Student: The target is an Immunity 22 family protein from Serratia: MEHMSEFSEHVIKYGVGDIIATGYIDSDTPPVFHPMYDRVYFISGEVIFEFYIDDDGVVNSHLVENISPWFEVDVDDQFSVMSIYSQAFKTEREVKIIAVNYSEEPFSVFIVSYKDGDHENSLYLEPKSFFGFLIS

The starting minibinder is: PYELYRPRSLKVNGIKYLFLYAKSDDGNSLPISVEIDDDGTIYLFAQEDDFSEDDYDELFELVAEYL

The predicted pose of the binder on its target:
């Protein structure tokens, strides 16, 4: 959990500039992005935090220098990324991070409390078994 | 007609991405992903069911002028 306290301290100080999902683009017209929430990326200042569910089912994070493909795509599809910021924070506006609540318990929800102007809200990253996050 | 706002740039696997919002006259906002390859060709992407073909063409032209 050393990296979780680092994440918490960093986003309270610098905010969250974006939240990125990795996934693939199909061959439809127009092309459509299909997210894979096994990993979620928080961009804060100039650093990137990769969130994942570890082998014990615990939500964890670490710094990465780059977002890179972590899965193989089918021959007809293409690896890609998309911002999920407004889906996550339910606003396009910049938010102020108030607190981060996390647990070492398996499959426990990860909670980011924030303000959108005067309105307080929470972002939930809920681990669904080992197959990724439900974001609400 | 759309207005683009709040751009954010990211480079992934050597490819440049630009994320922005397109705001329509009725106040609805549409998240847009733009991929820019090495030769400057742009590709527009949406999450599921966000674009019609007419909206895609309009937004593509708007993004091209923005860049």

How does it sit?

Tutor: All structures and binding effects here are computed predictions, not measurements. The binder's strands lay L10, V12, Y17 and F19 over a hydrophobic patch that includes target I20, I43, I67 and V81. Binder R8 forms a salt bridge with target D18. Binder F45 and Y56 meet target P31 and P30, respectively, while binder Y21 lies against target S86 and E92.

Student: The first trial is Y5R, in the first strand, where tyrosine grazes target E92. How does the variant bind?

Tutor: It is predicted to bind more tightly and becomes the baseline. R5 makes no lasting target contact, so contacts don't explain the gain, though longer-range attraction to target E92 might contribute.

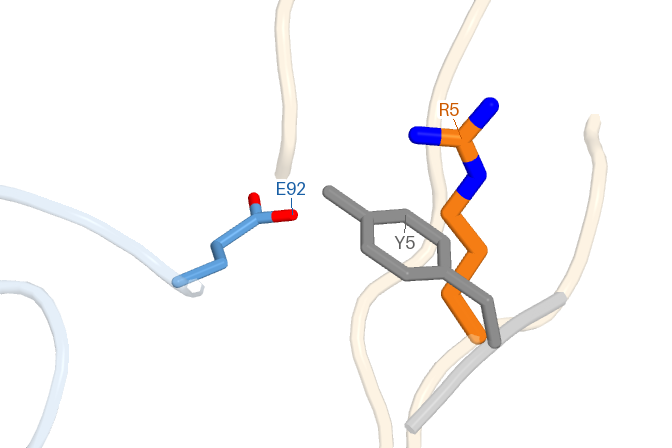
Y5R is shown by target E92, with the old side chain gray, the new one orange and the target blue. Here and below, any dashes link polar atoms that lie close in one sampled model; the text goes by what most predictions agree on, which may be fewer bonds.

Student: Binder N13 touches target P69, Y21 hydrogen-bonds to target S86, and A46 shares a backbone hydrogen bond with target F33. Is N13D+Y21E+A46T bad news?

Tutor: Neither good nor bad: predicted binding is similar, and the baseline stays. Each position keeps that partner. Binder K23 gains a salt bridge with target E92 and binder F45 reaches target M82, while binder F51 leaves target P30. Gains and losses may cancel.

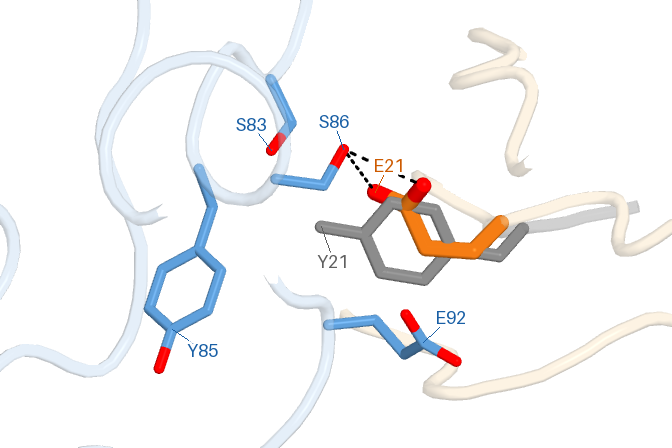
Y21E is shown with target S83, Y85, S86 and E92.

Student: How does R8Y+F45A+F51K fare? R8 bonds with target D18 and S83, F45 nestles among target I25, P31, F33 and S80, and F51 touches target P30.

Tutor: Far worse in the prediction, with no reliable docking. Losing both a salt bridge and a well-packed ring plausibly removes two anchors, but their effects can't be separated.

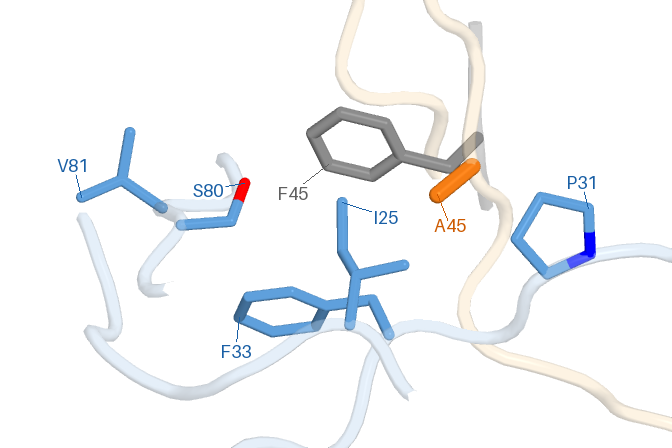
F45A is shown with target I25, P31, F33 and S80.

Student: R6S+F45G+E48Q also changes that ring. In the loops, R6 bonds to the backbone of target G17 and E92, and E48 touches target V32. Keep it or drop it?

Tutor: Drop it; predicted binding suffers greatly. S6 bonds only to target E92, Q48 skims target V32, and G45 hardly reaches the ring's old neighbors. Glycine probably leaves a cavity and loosens the fifth strand.

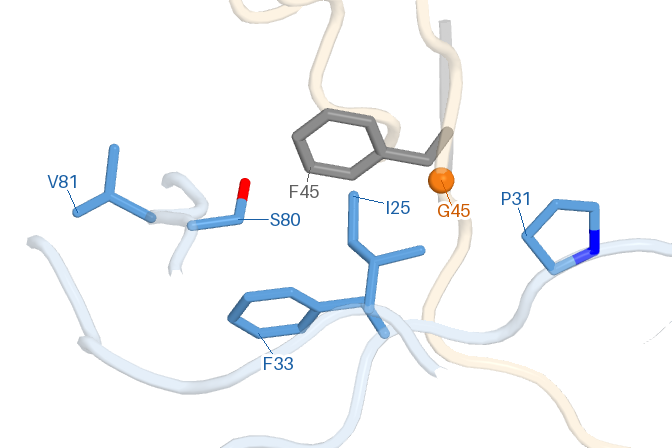
F45G is shown with target I25, P31, F33 and S80.

Student: How does R6S+L10K+L44V bind compared with the baseline? R6 also rests on target Y85, L10 covers target I20 and I43, and L44 brushes target P31.

Tutor: Much more weakly, by prediction, and its placement is uncertain. Lysine may bring an unpaired charge into the hydrophobic patch, while serine lacks arginine's reach.

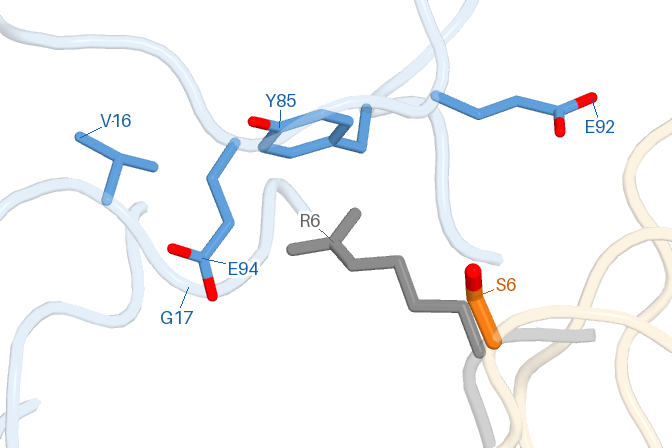
R6S is overlaid on the baseline's pose, near target G17, Y85 and E92.

Student: Is V12M+F19Y+S33D bad news? On the sheet, V12 touches target I67 and V81, F19 covers target I20 and V81 through S83, and S33 bonds to target V81's backbone.

Tutor: Yes, predicted binding is far worse, with no convincing complex. Aspartate cannot donate a hydrogen bond as serine can, and the two enlarged side chains may crowd the patch.

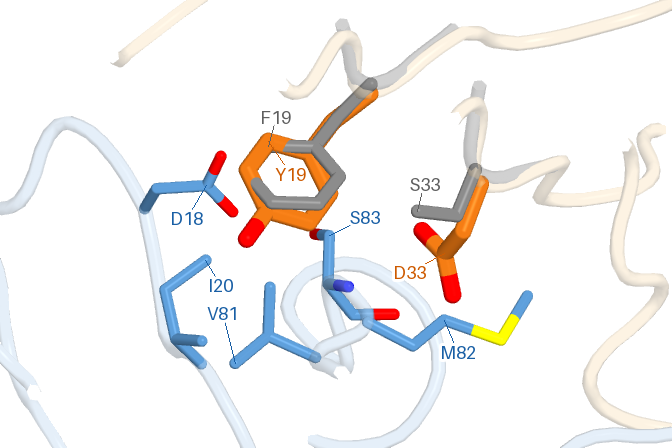
F19Y and S33D are overlaid on the baseline's pose, near target I20, V81, M82 and S83.

Student: How does I32N+S33V+Y56V fare? Besides S33's bond, I32 lightly contacts target M82, and Y56, in the helix, lies against target P30 and P31.

Tutor: It is expected to fare far worse, and no dependable arrangement emerges. The valines offer neither a hydroxyl for bonding nor a ring to cover the prolines, which may explain it.

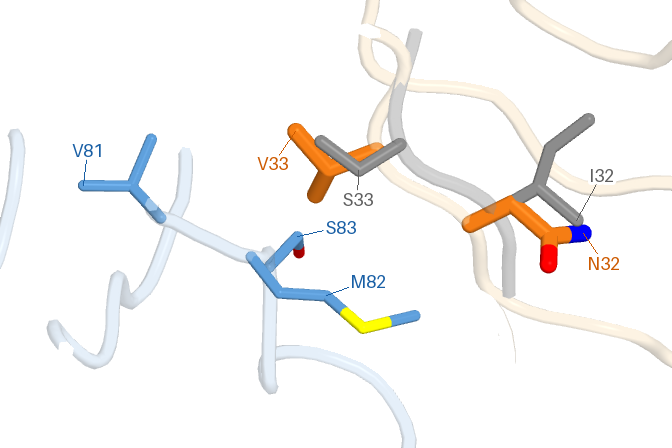
S33V and I32N are overlaid on the baseline's pose, near target V81, M82 and S83.

Student: Would you keep P31I+Q47Y+Y56F? Binder P31 skims target M82, S83 and S86, Q47 touches target M82 and bonds to target Q87, and Y56 covers the target prolines.

Tutor: Drop it; computed binding falls sharply, leaving no trustworthy contacts to inspect. Tyrosine might not fit glutamine's space in the loop, and replacing proline could reshape the fourth strand.

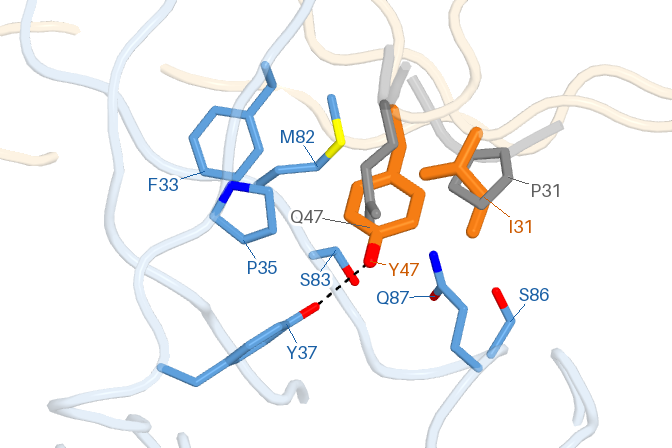
Q47Y and P31I are shown with target F33, M82, S86 and Q87.

Student: R6K+Q47L+Y56I revisits the residues meeting target E92, Q87 and the prolines, respectively. How does it bind?

Tutor: Far more weakly than the baseline, the prediction says, with no settled position. Lysine keeps the charge but lacks arginine's spread of hydrogen-bond donors, leucine's side chain cannot hydrogen-bond, and isoleucine has no flat face. Any of these could matter.

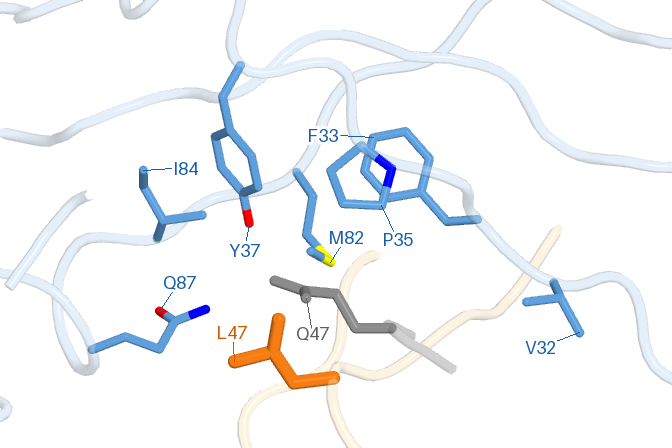
Q47L is shown with target F33, M82 and Q87.

Student: Is Y21I+S29Y+A46R bad news? The old residues hydrogen-bond to target S86, E92 and F33, in that order.

Tutor: Yes, it is predicted to be far worse, and cannot be placed with confidence. Isoleucine has no polar group for target S86, and a bulky arginine may disturb the loop's backbone pairing.

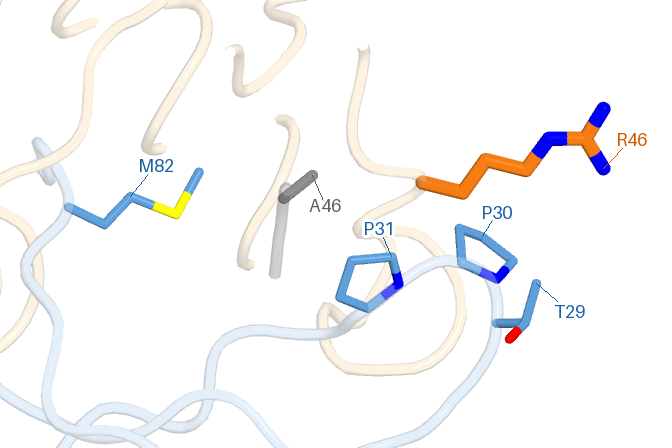
A46R is overlaid on the baseline's pose, near target T29, P30, P31 and M82.

Student: How does E35D+L44M+Y56F fare? E35 grazes target I25 and Q78 through S80, L44 brushes target P31, and Y56 covers both target prolines.

Tutor: Far worse, as modelled. D35 bonds to target S80, M44 still brushes target P31, and F56 still covers the prolines. Binder R6 loses its bond to target E92's backbone, but these modest changes don't readily explain so large a drop.

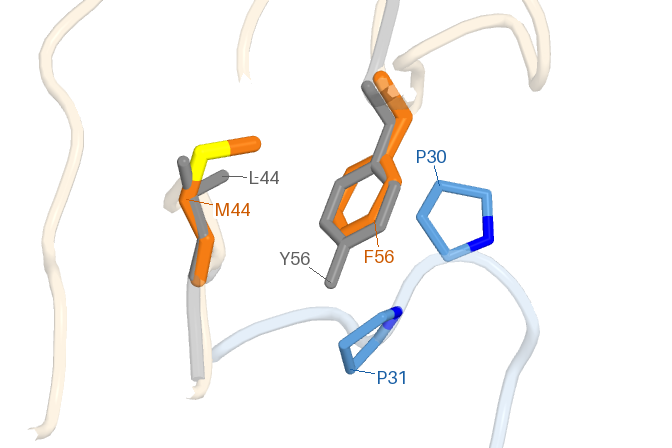
Y56F and L44M are shown with target P30 and P31.

Student: Keep or drop N13H+A46I+E53D? N13 touches target P69, A46 pairs with target F33, and E53, in the helix, skims target T29 and P30.

Tutor: Drop it; predicted binding suffers badly. H13 keeps its contact, but I46 loses the backbone bond and only grazes target M82. Neighboring binder F45 parts from target F33 and S80, suggesting that isoleucine's bulk pushes this segment away.

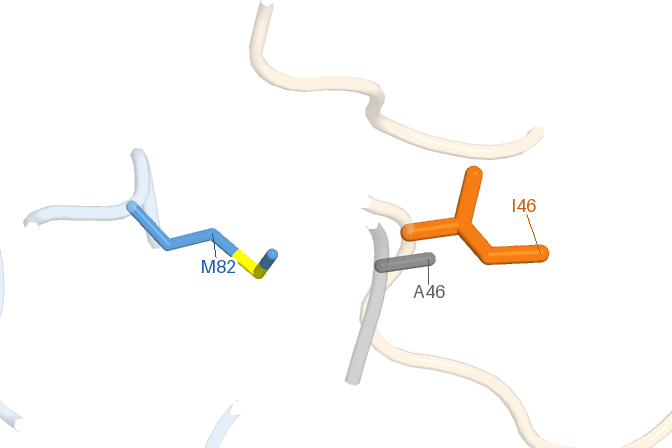
A46I is shown with target M82.

Student: How does R8L+A46V+Y56V bind? These positions supply the salt bridge to target D18, the backbone bond to target F33 and the proline cover.

Tutor: It is computed to bind much more weakly, without a credible docked structure. Leucine cannot form the salt bridge, and disturbing three attachment points at once may be too much.

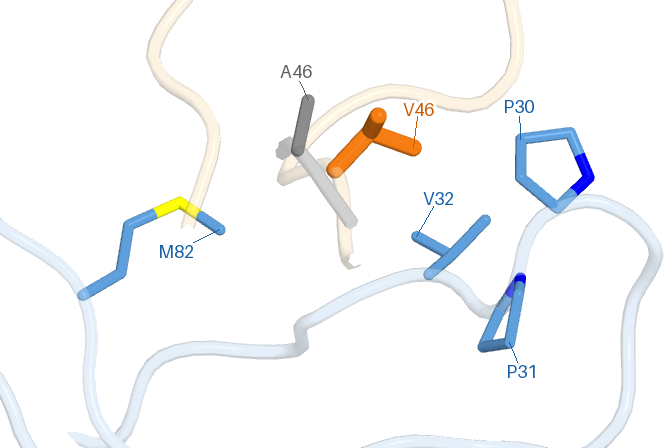
A46V is shown with target P30, P31, V32 and M82.

Student: Is R5I+Y21E+A46T bad news? R5 has no stable partner, Y21 meets target S86 and E92, and A46 pairs with target F33.

Tutor: No, it's good news: predicted binding improves, and this becomes the baseline. I5 rests against target E92, E21 bonds to target S86, and T46 keeps the backbone bond. Binder R6 also settles against target E92, although binder F51 leaves target P30. Y21E+A46T gives no net gain alongside N13D, so either isoleucine helps here or N13D masks a benefit there.

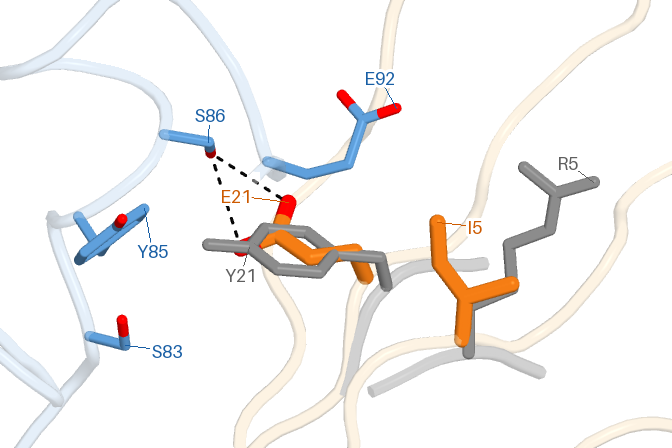
Y21E and R5I are shown with target S83, Y85, S86 and E92.

Student: How does D49E fare against this baseline? That loop aspartate touches target V32.

Tutor: About equally in the prediction, so D49 stays. E49 lightly contacts target V32 and H34. This spot seems to have room for a longer side chain of the same charge.

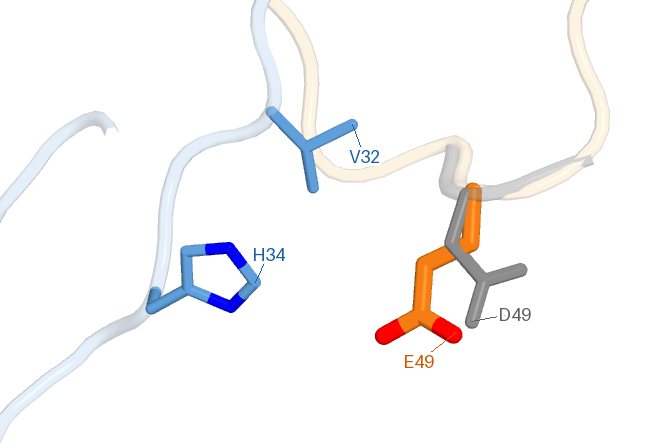
D49E is shown with target V32 and H34.

Student: Would you keep V12R+F19W+E35N? V12 and F19 sit on the hydrophobic patch around target V81, and E35 grazes target S80.

Tutor: Drop it; expected binding is far weaker. New hydrogen bonds join R12 to target S68, W19 to target D18, and N35 to target Q78 through S80. However, position 12 leaves target I67 and V81, binder L10 trades target I43 for I67, and binder R8 loses target S83. The added polar bonds apparently cannot make up for the disturbed fit.

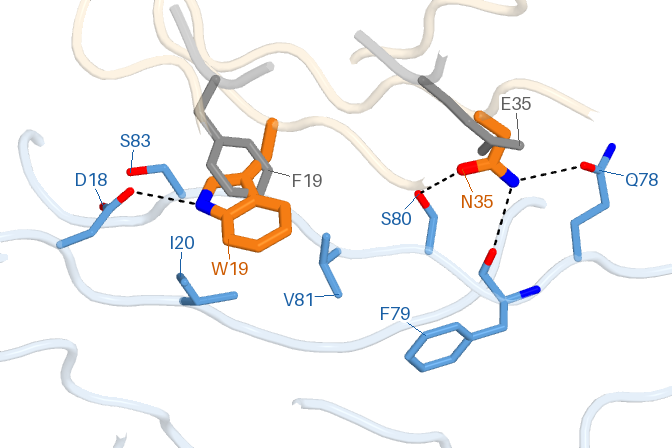
F19W and E35N are shown with target D18, I20, Q78, S80 and V81.

Student: How does R6Y bind? R6 bonds to the backbone of target G17 and E92 and leans on target Y85 and E92.

Tutor: More weakly than the baseline, by prediction. Y6 still touches target E92 but loses both hydrogen bonds and the contact with target Y85. This lone mutation suggests that arginine's reach and donor groups matter here.

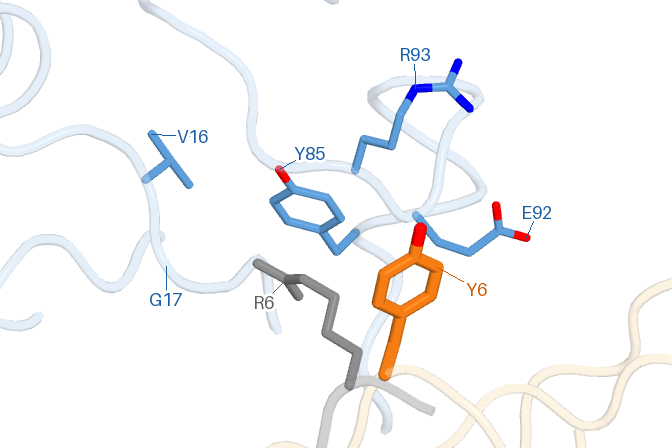
R6Y is shown with target G17, Y85 and E92.

Student: Which design is best overall?

Tutor: The one carrying Y5I+Y21E+A46T, predicted to bind far better than the start: PYELIRPRSLKVNGIKYLFLEAKSDDGNSLPISVEIDDDGTIYLFTQEDDFSEDDYDELFELVAEYL

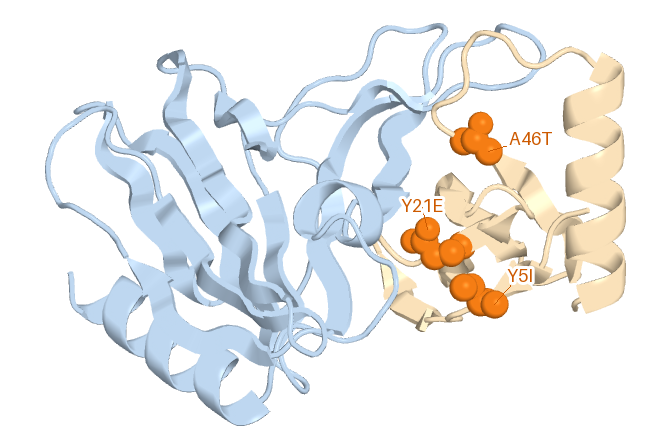
The final complex shows the target pale blue and the binder pale orange, with side chains changed from the start as orange spheres.

Student: What does this target want from a binder?

Tutor: The predictions favor a hydrophobic sheet face, with binder L10, V12, Y17 and F19 over target I20, I43, I67 and V81, and aromatic F45 and Y56 around the target prolines. They favor polar partners around that face: binder R6 for the backbone of target G17 and E92, R8 for target D18, S33 for target V81's backbone, and Q47 for target Q87. The best design also sets I5 and K23 against target E92, and E21 by target S86. At binder position 46, alanine or threonine preserves the backbone bond to target F33.

They argue against tyrosine at binder position 6, charges at 10 or 12, shrinking 45 or 56, and bulky residues at 46. Only the first warning rests on a single mutation; the others are inferred from combinations.